The hard part of this site is that it is mostly greasy but not entirely so. The target is a CHAT domain-containing protein from Actinomycetes, and the binder is a minibinder of 63 residues. Its side chains must cover oily helices while coping with a few charged groups among them. Which positions want bulk, which want charge, and which are best left small?

No laboratory measurement stands behind any of this: the structures are computed, and the effect of each sequence change is read from how well a structure prediction model rates the resulting interface.

Target sequence: MATNGIYCLEGEWDADLRKRQSVQPVLQMLESLGMIKFIHRDVATREELEHYLARWERSTYDDYQVLYLATHGDRSTISWSSHNSMTLDGLADALGDTAQGCYVYLGGCSVLASEEDASRFVRKTGAAALCGYRKDVDWIEGAAFELIMLDALANHTGRPKTLFISLMKRHSQLAALYEFVLVTKAEVFSSKK
Starting binder: MSEADREFARRVEAKIAEHPELFEGLSPEDRYLIAAADIVLEDGDDETLELAVRHVKRVRGLD

The two are predicted to dock like this:
């Protein structure tokens, strides 16, 4: 069974419902290219987020080993709608052990500014790695690196350290622009240290 | 090659030209993938998505 699945939960980027900005077309493009498969759900309320985190069941979706949270973020907090936000600690509590051995990718700006908070998240969840950024990411330039990250996370076999080394070897300029960070139980890997 | 194909290629080239530092050192295949995805992210209707997929497949030899 192919294990290149991405489980994506996407927040509301804009309070104006007429705006259509979404990561889903990019996921569709990658799927049409044969690079990934994906599940995508929009979330607006806390109950919706928690529902779909719980629905990411290991016995059913073991081929979807990347959780991609496409939300706003800042300083150890994700914000998926104008009235809903959660700390990394809160996210770890909501996940429980569902992310054990999986990759968690936070696409929001500067969510991983605190190494301590990120390390605690990995210890609490048992995730193979938590990935994200220390700096604010321009939407257009960030989209470029997110494509590279989504392909790499979905298709990587082996240890998270090997993934990080490969990304730095191939894409160091893009990774450095946003201060890409990959956090494992044992170590924090940063594109700029 | 259709007029829609030529117009999409021009959009891709324009996007790459707008961000020369971003694309410096990247392969032509990666430049197309990134620029096409950026276009799809901004306003990806079904026609634009189909054009983007077709162009990236061509550049990567998947067609």
């Amino acid at each position: 069974m192919a294990t290149n699945g991405i489980y994506c939960l996407e927040g509301e980027w804009d309070a104006d419902l007429r705006k259509r900005q979404s990561v889903q077309p990019v996921l569709q493009m990658l799927e049409s290219l044969g690079m990934i498969k994906f599940i995508h759900r929009d979330v607006a309320t806390r109950e919706e987020l928690e529902h779909y985190l719980a629905r990411w069941e290991r016995s059913t979706y073991d081929d979807y080993q990347v959780l991609y949270l496409a939300t706003h973020g800042d300083r150890s907090t994700i914000s998926w709608s104008s009235h809903n936000s959660m700390t990394l600690d809160g996210l770890a509590d909501a996940l429980g052990d569902t992310a054990q051995g999986c990759y968690v990718y936070l696409g929001g700006c500067s969510v991983l500014a605190s190494e301590e908070d990120a390390s605690r998240f990995v210890r609490k969840t048992g995730a193979a790695a938590l990935c994200g950024y220390r700096k604010d990411v321009d939407w257009i330039e960030g989209a470029a690196f997110e494509l590279i990250m989504l392909d790499a996370l979905a298709n990587h076999t082996g240890r998270p350290k090997t993934l990080f080394i490969s990304l730095m070897k191939r894409h160091s300029q893009l990774a450095a622009l946003y201060e890409f960070v990959l956090v494992t139980k044992a170590e924090v890997f940063s594109s700029k240290k | 090659m259709s007029e829609a194909d030529r117009e999409f290629a021009r959009r891709v080239e324009a996007k790459i030209a707008e961000h020369p530092e971003l694309f410096e050192g990247l392969s032509p295949e990666d430049r197309y993938l990134i620029a096409a995805a950026d276009i799809v992210l901004e306003d990806g209707d079904d026609e634009t998505l189909e054009l983007a997929v077709r162009h990236v497949k061509r550049v990567r030899g998947l067609d």

On the target, V26, M29, L33, A144, L147 and L174 offer nonpolar surface, while E141 brings negative charge and R170 positive charge. The starting binder answers mainly with helices 2 and 3, plus the loop before helix 2. Each design below modifies the template, meaning the best binder so far.

## Design 1: L22F

Q: Binder L22 sits in the loop before helix 2 and rests against target L174. What happens if a phenylalanine takes its place?

A: Predicted affinity rises, and the swap joins the template. F22 still meets target L174 and now also reaches E141 and A144. The larger aromatic ring probably covers more nonpolar surface than leucine can.

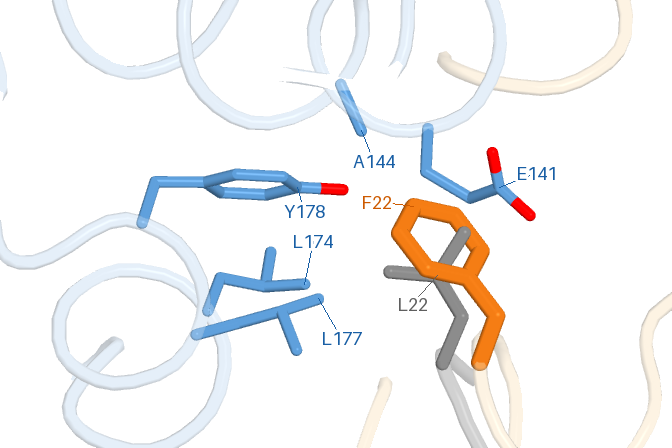
Close-up of L22F, with the old side chain in gray, the new one in orange and target residues including E141, A144 and L174 in blue. These views use one predicted model apiece and draw its polar contacts as dashes; a bond that most other predictions lack is treated as absent in the text.

## Design 2: L33F and I34L

Q: Both swaps fall in binder helix 2. L33 contacts target M35, and I34 contacts target A144. Do a bulkier ring and a reshaped aliphatic chain help?

A: Computed binding drops sharply, so the template is unchanged. Yet F33 touches target M29, L30, L33 and M35, and L34 touches A144, L147 and I148. The contacts don't explain the loss, and the pair doesn't show which swap is to blame.

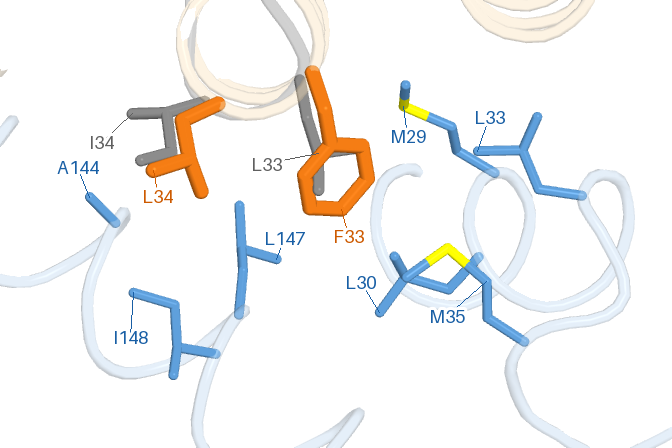
Close-up of L33F and I34L near target M29, L33, M35, A144 and L147.

## Design 3: A37V

Q: Binder A37, in the middle of helix 2, lies against target V26 and L147. Is there room for valine?

A: This design ranks far lower, and alanine stays. The model no longer settles on a reliable placement, so there are no new contacts to read. The likely reason is size: even a modest increase in bulk may be too much here.

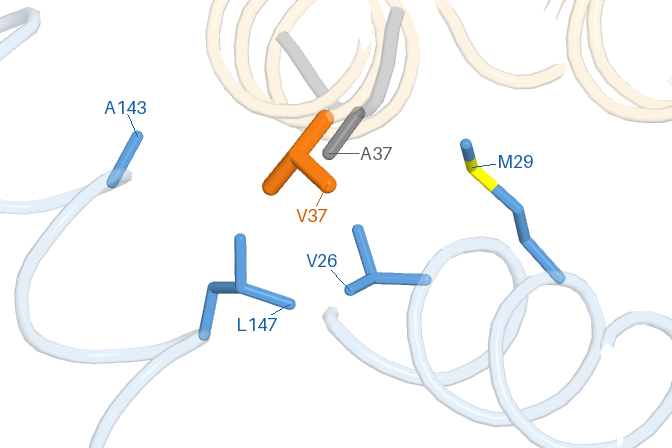
Close-up of A37V beside target V26, M29, A143 and L147.

## Design 4: D38F and V56W

Q: Binder D38, in helix 2, touches target I140. V56, in helix 3, touches target L33. What if both become large aromatics?

A: Predicted affinity falls steeply, and neither swap is kept. The interface has no dependable modelled position. Two large rings arriving together may be more than the site can hold, but the design can't say which one matters more.

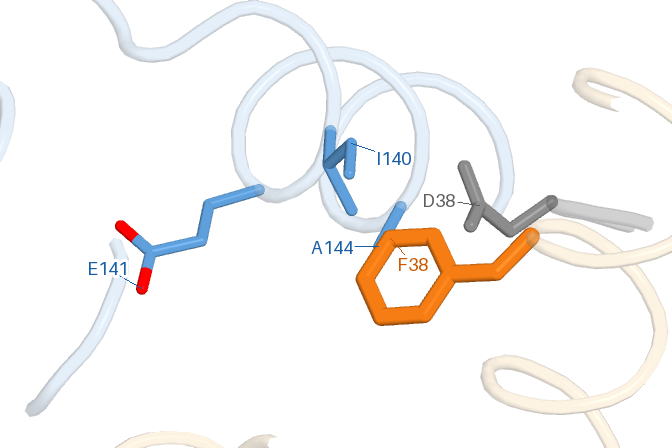
Close-up of D38F near target I140, E141 and A144.

## Design 5: L33A and G44I

Q: Here binder L33, which contacts target M35, is cut down to alanine. In the loop after helix 2, G44, only lightly in contact with target P25, becomes isoleucine. Does the trade pay?

A: It ranks much lower, and the template stands. The predicted pose is again unreliable. Alanine leaves far less nonpolar surface to offer M35, which may contribute, though the G44 swap can't be cleared.

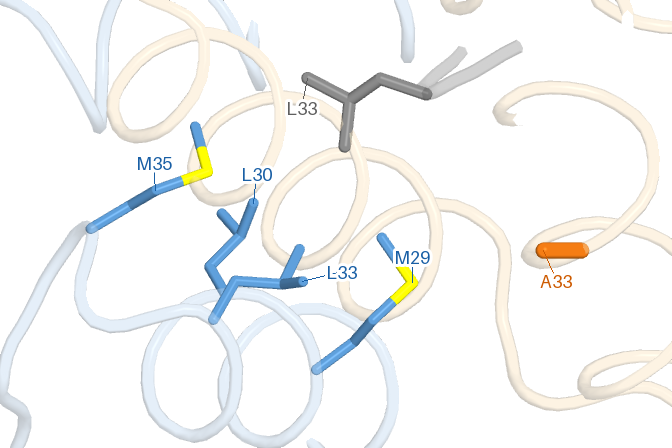
Close-up of L33A, laid onto the earlier design's pose, near target M29, L30, L33 and M35.

## Design 6: L49K and L62F

Q: Binder L49, in helix 3, covers target Q28 and M29. L62, near the chain's end, only grazes target L33. Could a lysine and a phenylalanine do better?

A: Computed binding goes down, so both leucines remain. K49 gains a hydrogen bond to target Q28 and leans on P25, but its contact with M29 is gone, while F62 finds no lasting partner. A charged chain is probably a poor replacement for leucine beside oily M29.

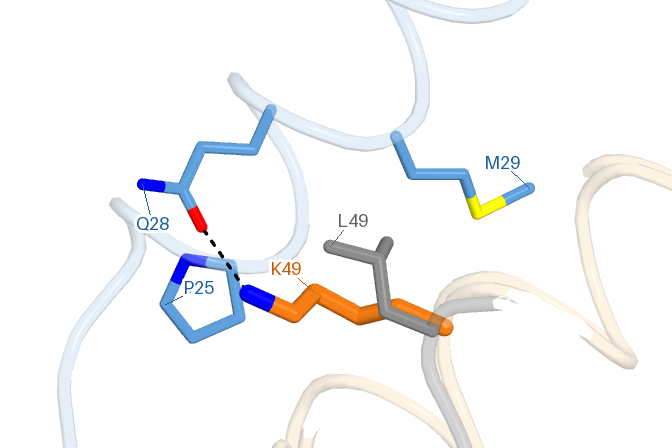
Close-up of L49K near target P25, Q28 and M29.

## Design 7: L26M and L49Y

Q: Binder L26, in the loop before helix 2, rests on target L174, and L49 again covers Q28 and M29. How do methionine and tyrosine fare in their places?

A: Predicted affinity falls by a wide margin, and the template is kept. No trustworthy pose emerges. Tyrosine is larger and more polar than leucine, which may hurt at 49, but the paired L26M leaves the cause open.

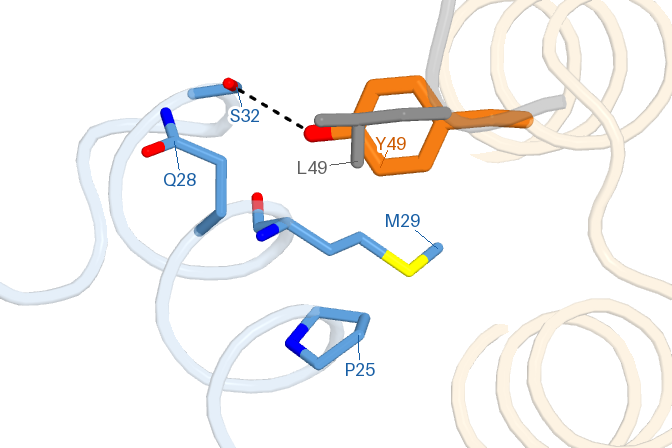
Close-up of L49Y near target P25, Q28, M29 and S32.

## Design 8: D46P and V56I

Q: Binder D46, near the start of helix 3, has no settled target contact. V56, further along that helix, meets target L33. What do proline and isoleucine bring?

A: This design ranks higher, and both swaps enter the template. P46 still makes no target contact, and I56 still meets L33. The contact list therefore doesn't account for the gain. Proline often suits the first turn of a helix, so a steadier binder is one possibility.

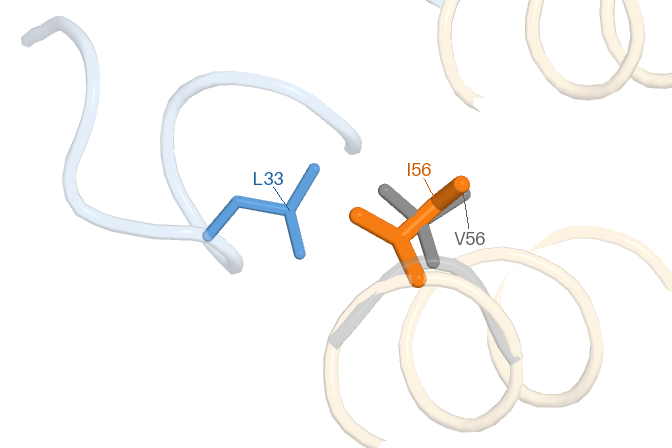
Close-up of V56I beside target L33.

## Design 9: H19Y and G44F

Q: Binder H19, in the loop after helix 1, lies on target W139, while G44 lightly meets P25. Do two aromatic rings improve matters?

A: Computed binding is essentially unchanged, and the template carries on without them. F44 presses more firmly on P25, but Y19 gives up W139 for a faint touch on I140. Perhaps the gain and the loss offset each other.

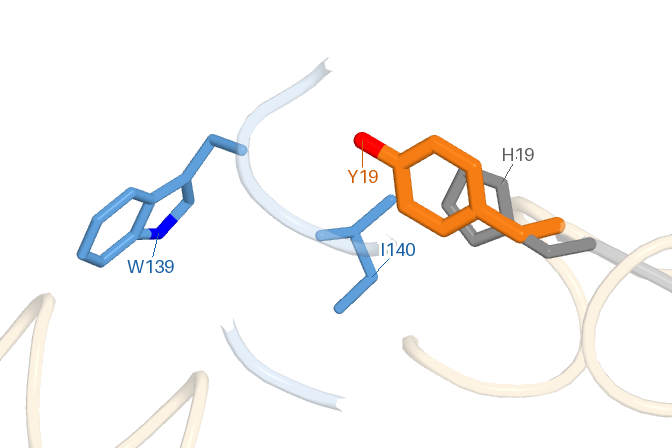
Close-up of H19Y near target W139 and I140.

## Design 10: H19Y and D30P

Q: H19Y returns, now with a swap at binder D30, an acidic residue early in helix 2 that lightly touches target H171. What does proline do there?

A: Predicted affinity collapses, and the template is untouched. Y19 rests on both W139 and I140, but P30 has no steady contact. Since H19Y is neutral in its other pairing, suspicion leans towards D30P, which removes a negative charge close to target R170 and H171.

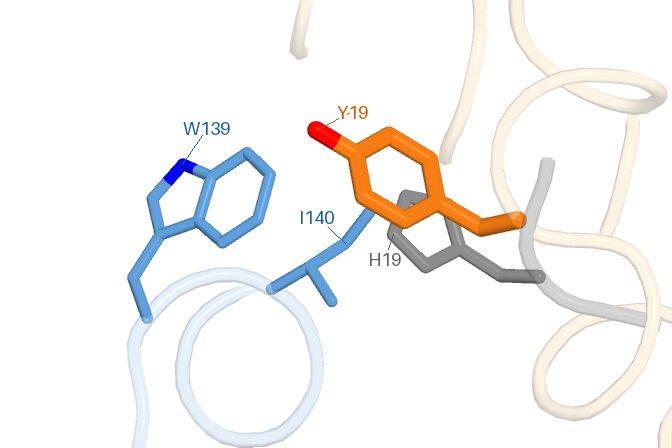
Close-up of H19Y, in its pairing with D30P, near target W139 and I140.

## Design 11: K15R and D30S

Q: Binder K15, in helix 1, skims target W139 and I140, and D30 skims H171. Does arginine at 15 with a small, uncharged serine at 30 work?

A: It ranks far lower, and both original residues stay. R15 loses its contact, S30 keeps only the light one to H171, and A37 no longer meets V26. Loss of the acid at 30 is again a plausible factor, though K15R may share the blame.

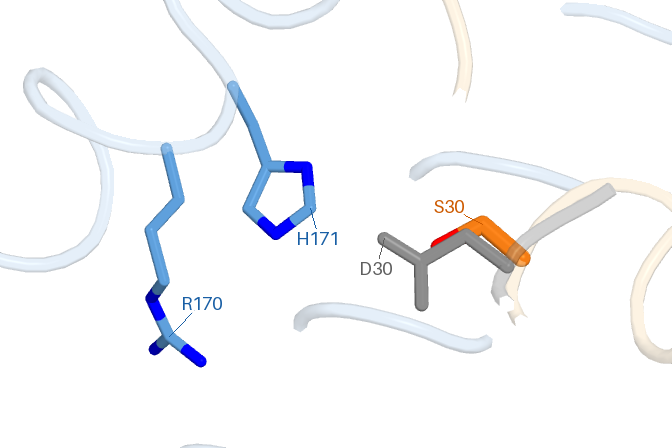
Close-up of D30S near target R170 and H171.

## Design 12: V53Y

Q: Binder V53, in helix 3, fits against target M29 and S32. Can tyrosine take over?

A: Computed binding plunges, and valine is retained. The model offers no firm pose. Tyrosine is much larger than valine, so crowding is the simplest guess.

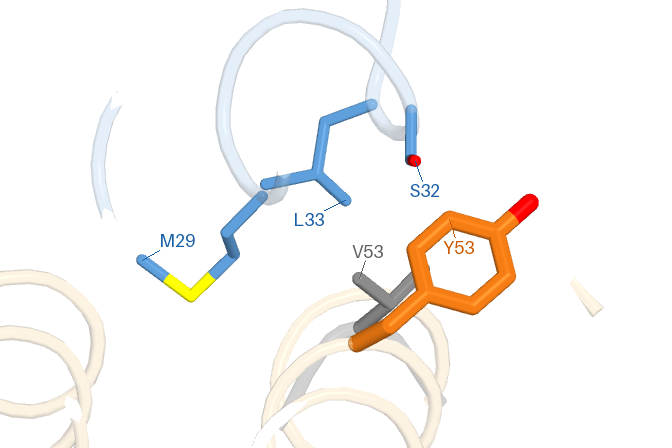
Close-up of V53Y near target M29, S32 and L33.

## Design 13: A36L

Q: Binder A36, in helix 2, has only a light contact with target M29. Would leucine use that space better?

A: Predicted affinity drops heavily, so alanine remains. The binder's placement becomes uncertain, which suggests that this spot, too, has little room for a bigger side chain.

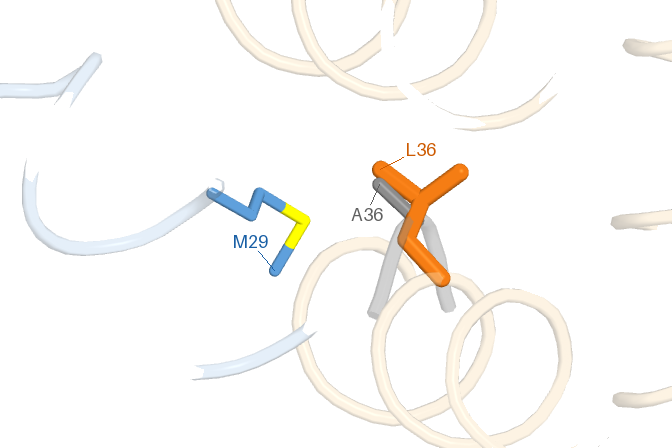
Close-up of A36L near target M29.

## Design 14: I34L and D38M

Q: I34L reappears, this time with methionine at binder D38. The old residues touch target A144 and I140 respectively. What does this pair do?

A: It ranks higher, and both swaps are carried forward. L34 reaches A144 and I148. M38 covers I140, E141 and A144, while H19 gains a hydrogen bond to E141. Removing an acid that sits near acidic E141 probably helps, although the pair doesn't separate the two effects.

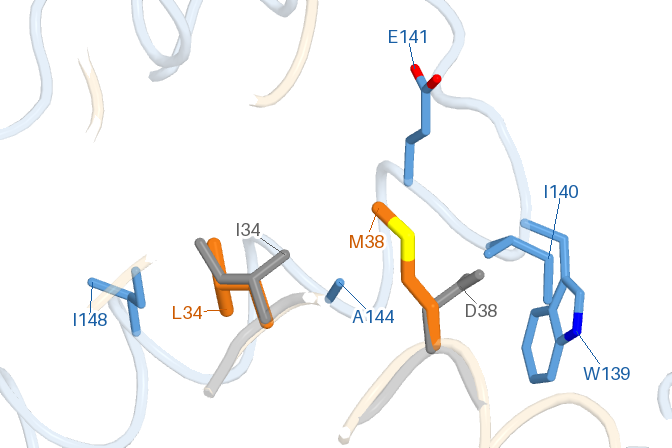
Close-up of D38M and I34L near target W139, I140, E141, A144 and I148.

## Design 15: L49E and A52E

Q: Two helix 3 positions turn acidic. Binder L49 covers target Q28 and M29, and A52 lightly touches M29. Can glutamates serve here?

A: Computed binding falls a long way, and the template holds. E49 keeps Q28 but loses M29, and E52 has no steady contact, even though I56 now reaches M29. Negative charge is likely a bad match for this oily patch.

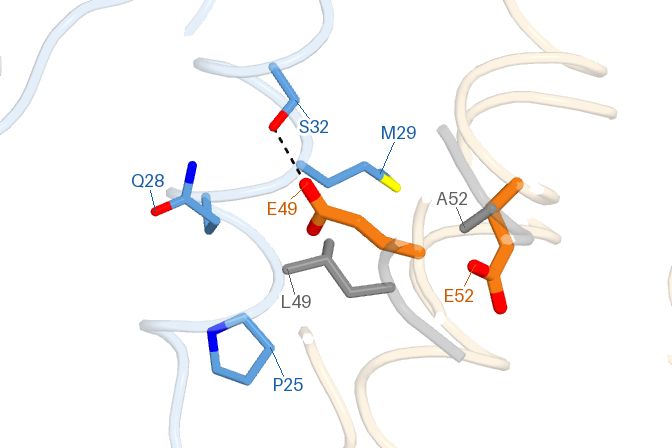
Close-up of L49E and A52E near target P25, Q28, M29 and S32.

## Design 16: R60F

Q: Binder R60, late in helix 3, just reaches target M35. Is a greasy ring a better partner for that methionine?

A: Predicted affinity goes down, and arginine stays. F60 has no steady contact, and binder L41 lets go of W139, while A37 regains V26. These shifts don't clearly explain the result.

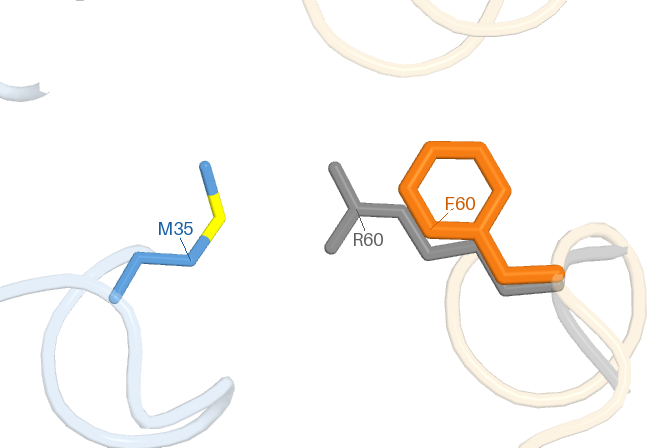
Close-up of R60F near target M35.

## Design 17: A37L

Q: Binder A37 now has light contact with target V26, M29 and L147. Can leucine strengthen all three?

A: All three contacts do firm up, yet the design ranks lower and alanine is kept. As with valine at this position, added bulk may cost more than it returns.

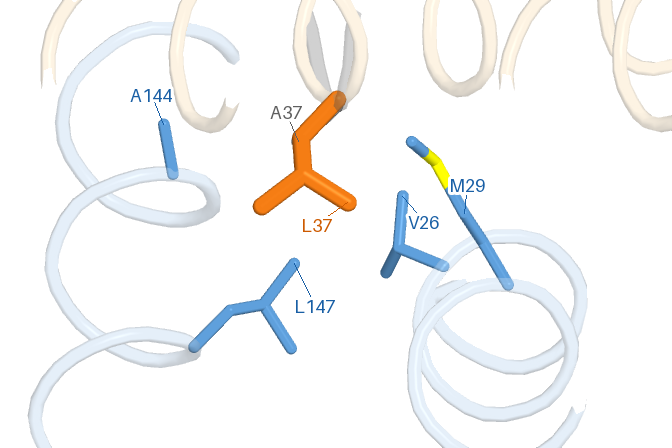
Close-up of A37L near target V26, M29, A144 and L147.

## Design 18: L41A

Q: Binder L41, in helix 2, covers target V26, W139 and A143. What is lost when it shrinks to alanine?

A: Very little, it seems: computed binding holds level, and the template keeps its leucine. A41 only brushes the same three residues, but binder L33 gains L147 and V40 gains M29. Those new contacts may make up the difference.

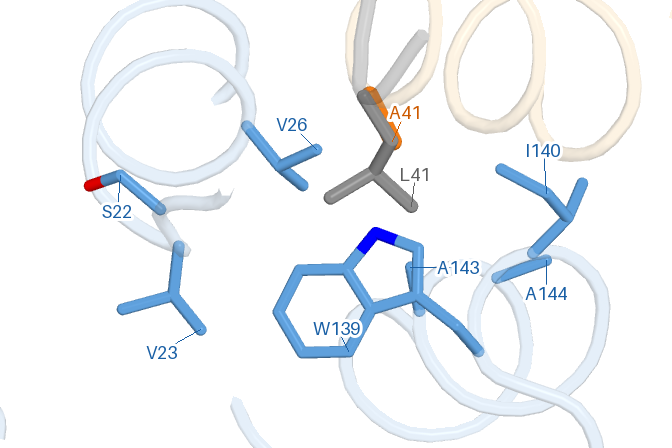
Close-up of L41A near target V26, W139, I140 and A143.

## What this target wants

The best design overall is the template that carries L22F, I34L, D38M, D46P and V56I. It ranks far above the starting binder in the predictions; whether it binds in reality is unknown.

Final binder: MSEADREFARRVEAKIAEHPEFFEGLSPEDRYLLAAAMIVLEDGDPETLELAVRHIKRVRGLD

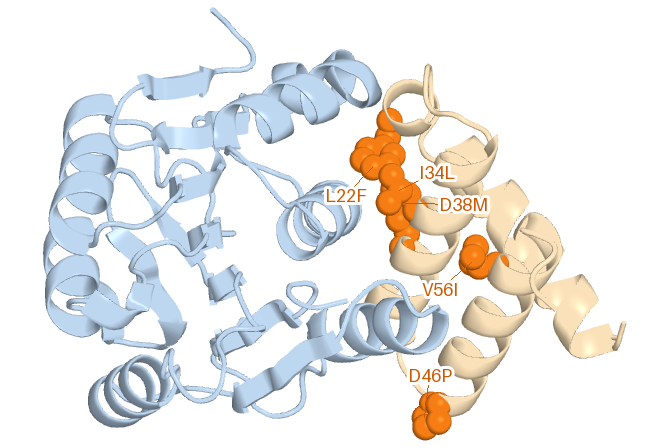
The whole final complex, with the target in pale blue, the binder in pale orange and the side chains that differ from the start as orange spheres.

The predictions favor a nonpolar binder face with carefully judged sizes. At 22, phenylalanine beats leucine in a clean, single-swap comparison, covering target A144 and L174. Leucine at 34 and methionine at 38 suit the surface around I140, A144 and I148, though they succeed as a pair, and I34L also appears in a losing one.

Leucine is the safer choice at 33 and 49. Every replacement tried there ranks lower, but always alongside another swap. At 49, lysine, tyrosine and glutamate all fail to improve on leucine over target Q28 and M29. L26 may matter too, on thinner evidence.

Keep 36 and 37 as alanine and 53 as valine, since larger side chains lower the predicted affinity even when swapped in alone. Isoleucine at 56 is a reasonable partner for target L33, but its benefit can't be separated from that of D46P.

Charge needs placing with care. An acid at 30 is worth keeping, because the final model pairs it with target R170 and both designs that remove it fall far. R60 also looks better left alone. Avoid acids facing M29, and be wary of one beside E141. Positions 19 and 41 seem more forgiving: H19Y with G44F, and L41A alone, leave computed binding about level.